The target is dynein regulation protein LC7 from Chloroflexota.

Target sequence: METVLQRLTDLDEIYNAILVGKDGLIVAGIQHSDDEEVVGAMAAAAFGSITSFTAQMNNDETRHVIVETKNGTVQMEEAGDLILVVVTRGTGNLGRVRLEMKKACRQLAQLVPSY

Starting binder: NDDGDPEAKVYNMLIPVEKGSGTLPIPFSPRFGRPTPKSMRKARKAAYAKAQEVVQELYGDGLTPEQRRRMVDDLSEFLVLVTVIVAAVDRMMN

Computed backbone of the complex, before any changes:
């Protein structure tokens, strides 16, 4: 799991990558900080709320959420039963970031058993 | 009235709502520096107001009161959580 996250952070655009359970507990991370724990827990809850919202729109394919800020993005994507959270520097090259996140999520979903 | 909170980051949210239909941009720029009881109350109020606006824009009068309440509550919760996330990420990067 950490090898996949490290590969993501090798891209210059990606500041941090965090893998979190839907219960809010971090499964894997790069920086191992208290702020990382806050981001992970809040992202798990936020992803649940927005997927509930979009499910009411007859959209069962909403698996990726982008929050664009002045200085970068926070992106969330479903990886099996887990959630991958990526923080970027700036808003450039978002297409590549999304492609690499999708690839990483497929790899992470294969590494974690699902029921 | 400026309540003295640190400068909040301006941000937009893009939510891919279905394959092939594009994204749902939700502009939301609350002034939020750190989570205190006061700043959280302000963030919740702003998030609820924005959620009502978005749901009204998307559906008009096409929802039952129950459907509207659930959609507004879900989106409002998301917006509050994102506000906290952005503040935490700003601390991590600085």
């Amino acid at each position: 799991m950490e090898t996949v996250l490290q590969r993501l952070t090798d891209l210059d655009e990606i500041y941090n990558a965090i893998l979190v359970g839907k219960d809010g507990l971090i499964v894997a991370g790069i920086q191992h900080s208290d702020d990382e724990e806050v981001v992970g827990a809040m992202a798990a809850a936020a992803f649940g709320s927005i997927t509930s919202f979009t499910a009411q729109m007859n959209n069962d394919e909403t698996r990726h959420v982008i929050v664009e800020t002045k200085n970068g993005t926070v992106q969330m994507e479903e990886a099996g039963d887990l959630i991958l959270v990526v923080v970027t520097r700036g808003t450039g090259n978002l297409g590549r970031v999304r492609l690499e996140m999708k690839k990483a999520c497929r790899q992470l979903a294969q590494l974690v058993p699902s029921y | 009235n400026d309540d003295g909170d640190p400068e909040a980051k301006v941000y937009n949210m893009l939510i891919p709502v279905e394959k092939g239909s594009g994204t749902l941009p939700i502009p939301f720029s609350p002034r939020f520096g750190r989570p205190t009881p006061k700043s959280m109350r302000k963030a919740r109020k702003a998030a609820y107001a924005k959620a009502q606006e978005v749901v009204q824009e998307l559906y008009g009068d096409g929802l039952t009161p129950e459907q509207r309440r659930r959609m507004v509550d879900d989106l409002s919760e998301f917006l509050v959580l994102v506000t906290v996330i952005v503040a935490a990420v700003d601390r991590m990067m600085n």

Nothing here comes from a binding experiment; all structures and outcomes are predictions.

## Design 1: I15Y

Each design is compared with the reference, the best binder so far, which is initially the starting sequence. I15, in the binder's first strand, packs against target I50 and T62.

I15Y is predicted to leave the binder about as potent as the reference, so isoleucine stays. The tyrosine only grazes target H64, V65 and I66. Farther away, binder M93 reaches target N71, while binder V89 and M92 give up some contacts. The original packing at position 15 seems dispensable in this pose.

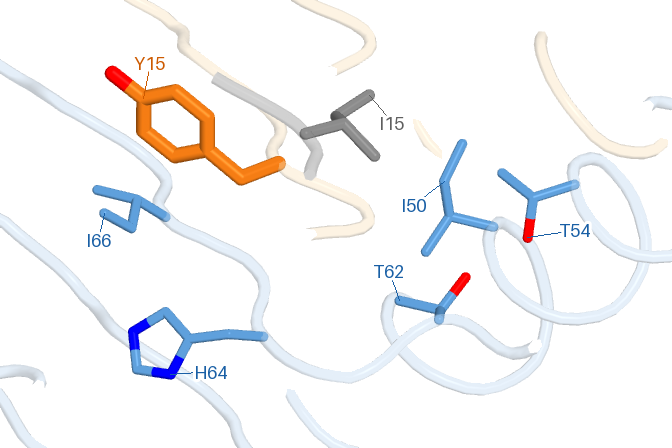
I15Y near target I50, T62 and H64, with the old side chain in gray, the new one in orange and target residues in blue. Dashes in these pictures mark polar contacts in a single prediction; the text follows the consensus of the predictions, so the two can differ.

## Design 2: M92R

M92, near the end of the binder's second helix, packs against target Y15, N16 and D35 and makes a backbone hydrogen bond to Y15.

Computed affinity for M92R is similar to the reference's, and the change is dropped. Arginine still lies against Y15 and D35 but loses N16 and the hydrogen bond. Despite its positive charge, it forms no salt bridge with D35.

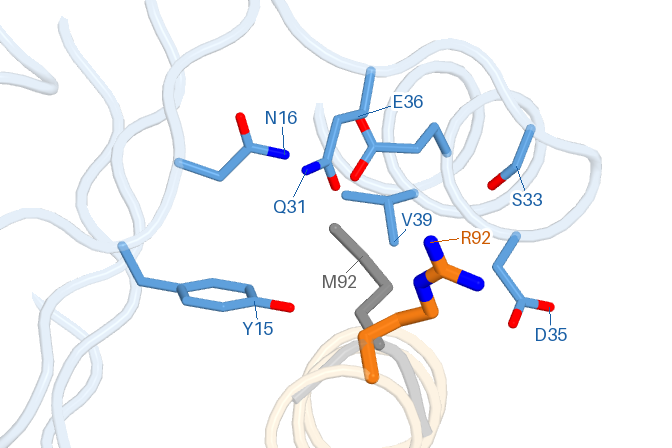
M92R with target Y15, N16 and D35.

## Design 3: V17I

V17, in the binder's first strand, makes only glancing contact with target N59 and T62.

Versus the reference, V17I is probably an equally good binder in the model, so valine stays. Isoleucine merely brushes target M57. One extra carbon apparently cannot turn such a marginal contact into useful packing.

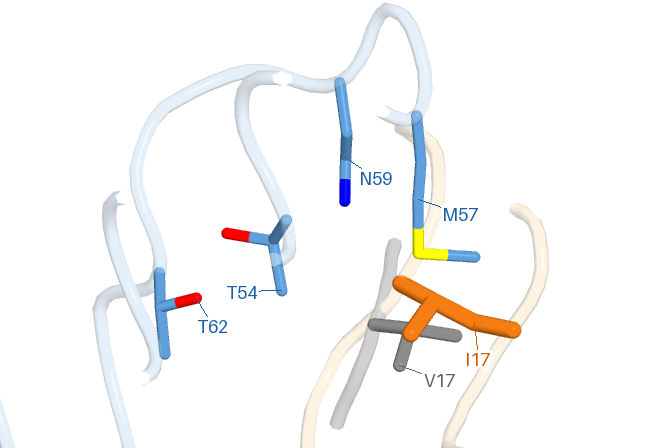
V17I with target M57, N59 and T62.

## Design 4: V55F

V55, in the binder's first helix, packs against target F53.

The predicted verdict on V55F is detrimental, and it is discarded. The new ring finds no stable contact with the target. Binder L58 moves onto F53 and binder Y59 onto target M57, while binder E77 loses its hydrogen bond to target S49. The ring is probably too large for the valine's place and disturbs the surrounding packing.

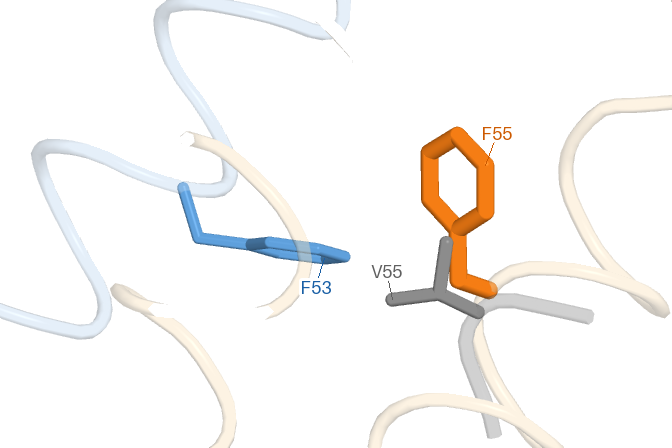
V55F beside target F53.

## Design 5: V82F

V82, midway along the binder's second helix, packs against V67 on a target strand.

According to the prediction, V82F makes the binder less potent than the reference, so it is not kept. Phenylalanine touches both V67 and target T69, but binder V86 loses T69 and binder V55 loses target F53. A bulky ring may prop the helix away from the target, costing more than its added reach earns.

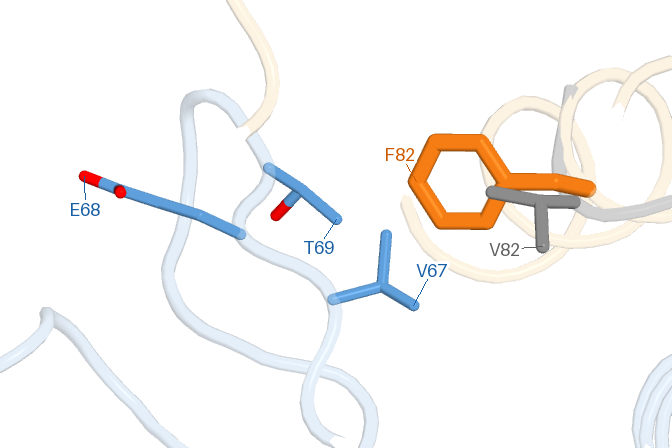
V82F with target V67, E68 and T69.

## Design 6: Y59L

Y59, in the binder's first helix, only skims target Q56 and M57.

Y59L has about the same modelled affinity as the reference, which stands. Leucine has no persistent target contact. Binder M71 picks up M57, and binder E77 loses its hydrogen bond to target S49. The tyrosine likely contributes little at this edge of the interface.

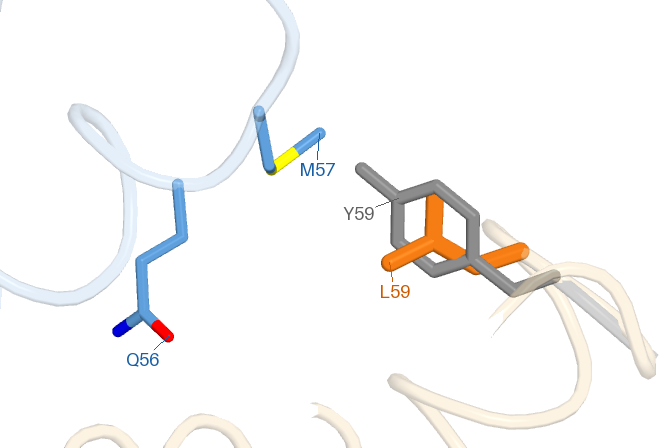
Y59L with target Q56 and M57.

## Design 7: D74N

D74, in the binder's second helix, hydrogen bonds to target S52 and Q56 and packs against F53.

D74N is expected to bind about as well as the reference and is not adopted. Asparagine keeps the Q56 hydrogen bond and the F53 contact, and rests against S52 without bonding to it. A neutral polar group of the same size seems sufficient, suggesting that the charge is unimportant.

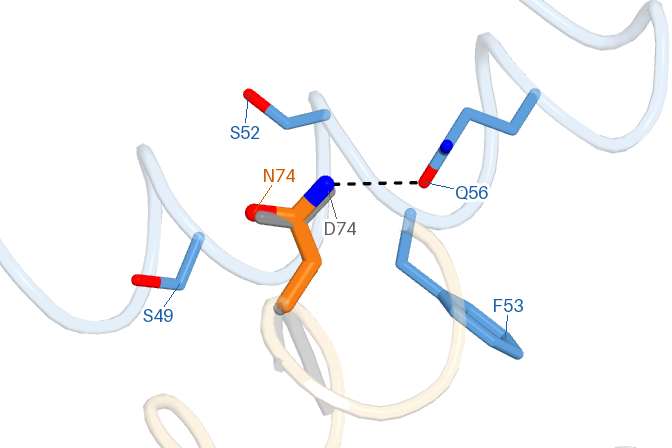
D74N with target S52, F53 and Q56.

## Design 8: A88K

A88, late in the binder's second helix, packs against target V38.

The prediction rates A88K as beneficial, and it becomes the reference. Lysine lies along target D35, V38 and V39 and forms a salt bridge with D35. Binder R91 gives up its own bridge to D35, and binder M92 loses packing on target Y15 and N16. Since one salt bridge replaces another, the gain may come from lysine doing two jobs: its carbon chain covers the valines while its charged tip meets the aspartate.

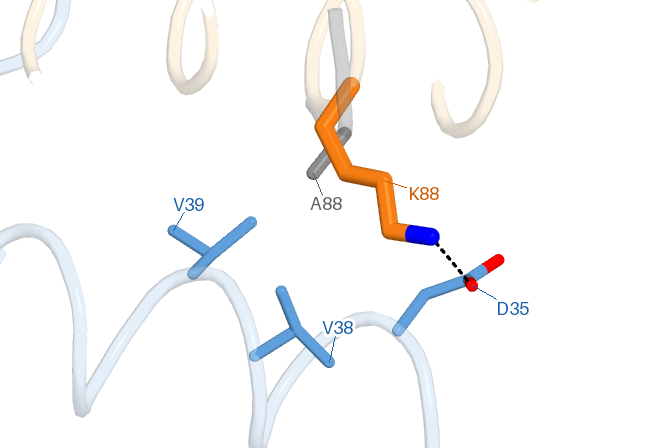
A88K with target D35, V38 and V39.

## Design 9: L75Y

L75, in the binder's second helix, packs against target F53.

L75Y is predicted to make the binder far less potent than the reference and is rejected. Tyrosine keeps F53 and adds target I50, so the contacts alone do not explain the drop. It may crowd this hydrophobic patch or bury its hydroxyl without a partner.

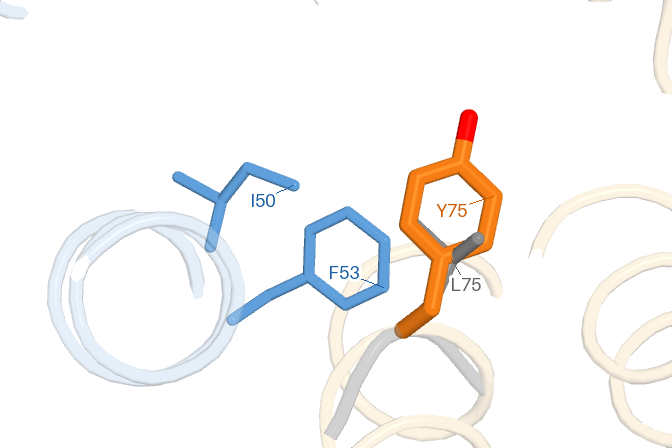
L75Y with target I50 and F53.

## Design 10: F78L

F78, one turn further along the binder's helix, packs against target A46, I50 and V65, spanning a helix and a strand.

Computed affinity for F78L is much lower than the reference's, so phenylalanine stays. Leucine holds A46 and I50 but no longer reaches V65. Binder D74, E77 and I85 also lose packing on target F53, S49 and A43, respectively. Gains elsewhere, including the return of binder R91's salt bridge, do not compensate. The ring probably fills a pocket that seats the whole helix.

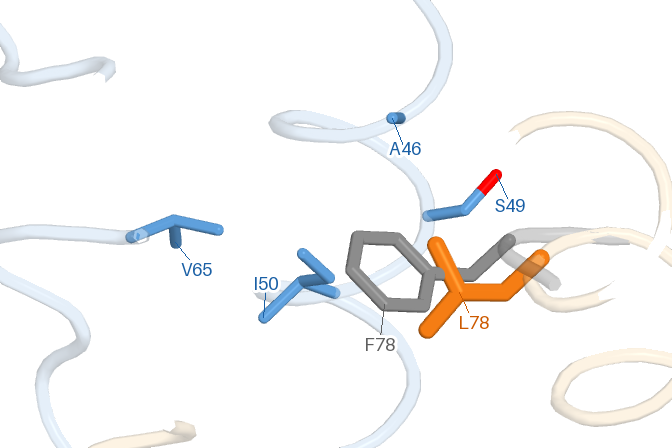
F78L with target A46, I50 and V65.

## Design 11: K19M

K19, at the end of the binder's first strand, has no lasting contact with the target.

Versus the reference, K19M is predicted to be a much stronger binder, and it becomes the new reference. Methionine packs against target T54, M57 and D60. The strand also gains contacts: binder L14 and P16 make backbone hydrogen bonds with target E68 and I66, respectively, and binder I15 packs on target V67.

L14 paired with I66 in the starting design, so the strand appears to have slid by two residues. A flexible hydrophobic side chain may anchor this alignment where a charged lysine would be costly to bury.

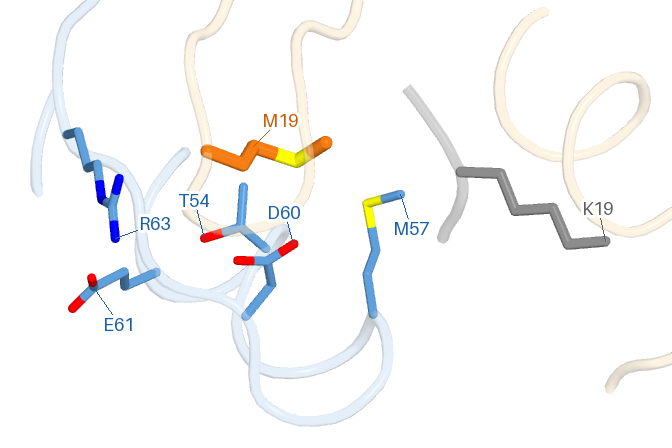
K19M with target T54, M57 and D60, with the old binder laid onto the new pose.

## Design 12: M93I

M93, near the binder's C-terminus, packs against target Y15 and R89.

M93I is judged inconsequential for predicted binding and is left out. The shorter, branched isoleucine keeps Y15 but loses R89, which suggests that packing on R89 adds little.

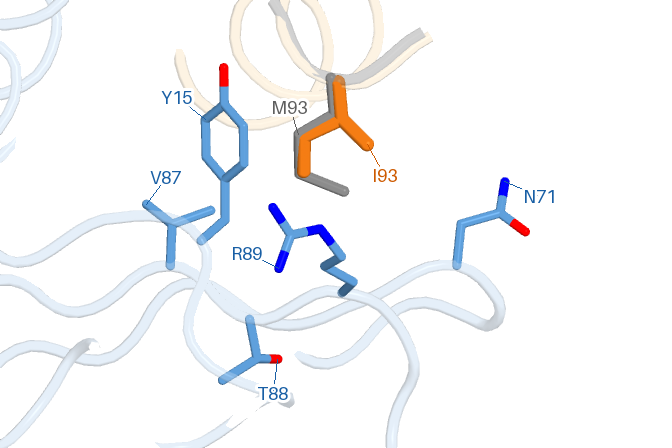
M93I with target Y15 and R89.

## Design 13: P16K

P16, in the binder's first strand, packs against target I66 and shares a backbone hydrogen bond with it.

In the model, P16K renders the binder more potent than the reference, and it is carried forward. Lysine makes the same kinds of contact with I66. Elsewhere, binder M92 regains target Y15 and binder V86 loses target T69. These contacts offer no clear explanation. Proline lacks a backbone NH and fits poorly in strands, so removing it plausibly allows better pairing.

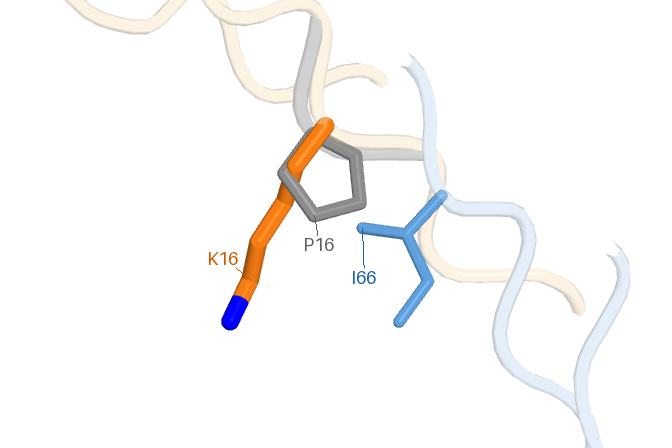
P16K beside target I66.

## Design 14: L14K

L14, in the same binder strand, makes a backbone hydrogen bond with target E68.

Predicted affinity for L14K is similar to the reference's, so leucine stays. Lysine preserves the bond but forms no salt bridge with E68, and binder M92 slips off target Y15. This position seems to work through its backbone, which either residue supplies.

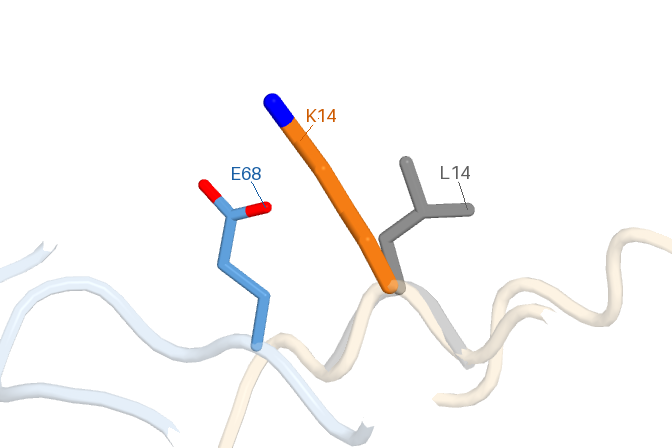
L14K beside target E68.

## Design 15: Y59F

Binder Y59 is still in place in the first helix, lightly touching target Q56 and M57.

Y59F is probably as good a binder as the reference, by prediction, and is not retained. Phenylalanine packs on M57, and binder L58 gains target F53. With leucine also making little difference here, the position looks peripheral even when it makes a contact.

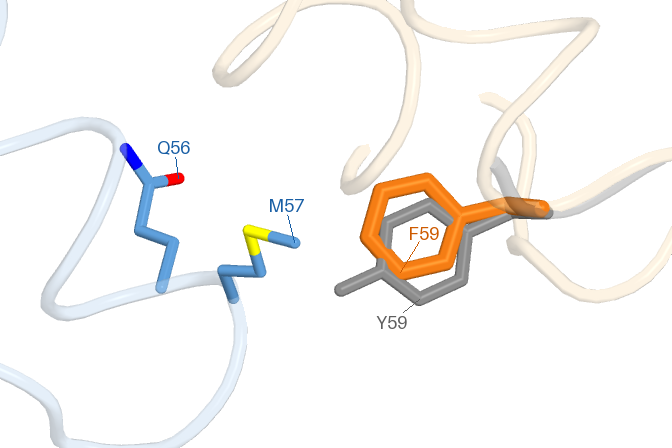
Y59F with target Q56 and M57.

## Design 16: E77L

E77, in the binder's second helix, packs against target S49 in the current reference.

The computed effect of E77L is negligible, so glutamate stays. Leucine also packs on S49, and binder V86 recovers target T69. This site apparently accepts either a charged or a hydrophobic side chain.

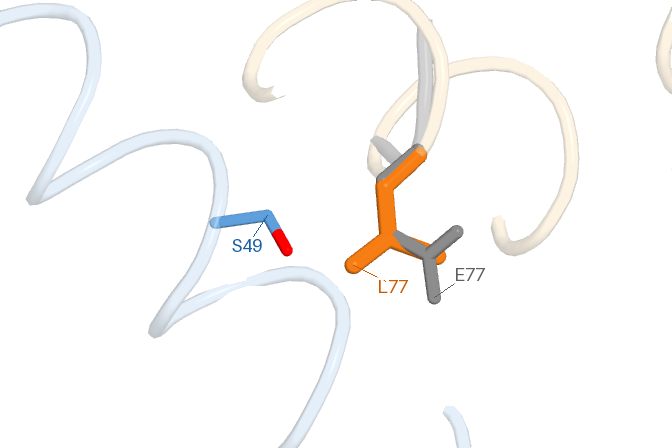
E77L beside target S49.

## Design 17: V89A

V89, late in the binder's second helix, packs against target V39 and V87.

V89A is expected to leave the binder as potent as the reference, which is unchanged. Alanine only grazes target V74 and V87, but binder M93 now packs on V87. That neighbor may make up for the lost bulk.

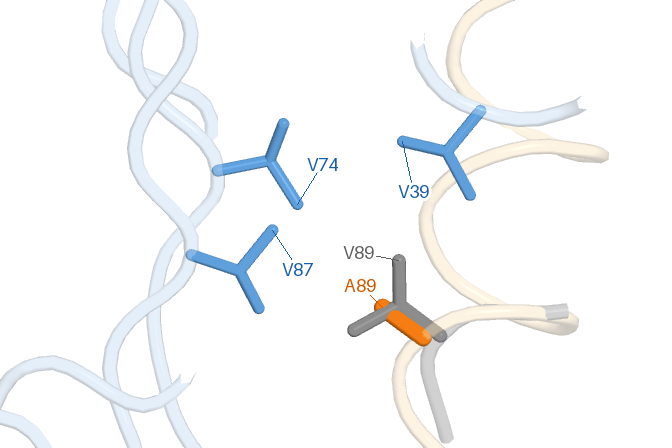
V89A with target V39, V74 and V87.

## Design 18: G20S

G20, in the loop after the binder's first strand, hydrogen bonds through its backbone to target D60 and E61.

Modelled affinity for G20S is about level with the reference's, and glycine stays. Serine keeps both bonds and adds one to target R63, while binder M19 gains packing on D60. The extra hydrogen bond may simply replace one with water, for little net benefit.

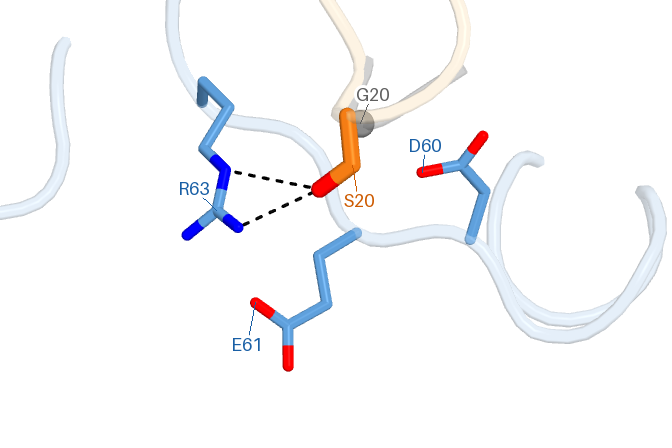
G20S with target D60, E61 and R63.

## What this target wants

The best design overall combines A88K, K19M and P16K. It is predicted to bind far better than the starting design, with a confidently modelled interface.

Final binder: NDDGDPEAKVYNMLIKVEMGSGTLPIPFSPRFGRPTPKSMRKARKAAYAKAQEVVQELYGDGLTPEQRRRMVDDLSEFLVLVTVIVAKVDRMMN

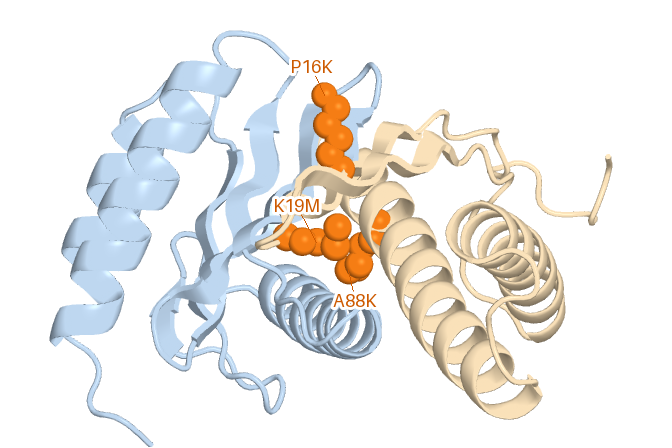
The final complex, with the target in pale blue, the binder in pale orange and the side chains that differ from the start as orange spheres.

The predictions favor a binder that pairs a strand with the target's R63 to E68 stretch and lays a helix across the neighboring hydrophobic surface. In the strand, they favor lysine over proline at binder position 16, and methionine at 19 to cover target T54 and M57. In the final model, binder E18 extends the backbone pairing and forms a salt bridge with target R98.

Along the helix, the predictions favor the ring of binder F78 against target A46, I50 and V65, and a lysine at 88 that covers target V38 and V39 while pairing with D35. Binder L81, V84 and I85 pack around target M42, though no design tests them. Binder positions 55, 75 and 82 do best with their original aliphatic side chains, and position 74 accepts aspartate or asparagine.

The changes to avoid, by these predictions, are aromatic rings at binder positions 55, 75 and 82 and shrinking F78 to leucine. Binder positions 14, 59, 77, 89, 92 and 93 tolerate the changes tried, and an added contact does not by itself mean better predicted binding.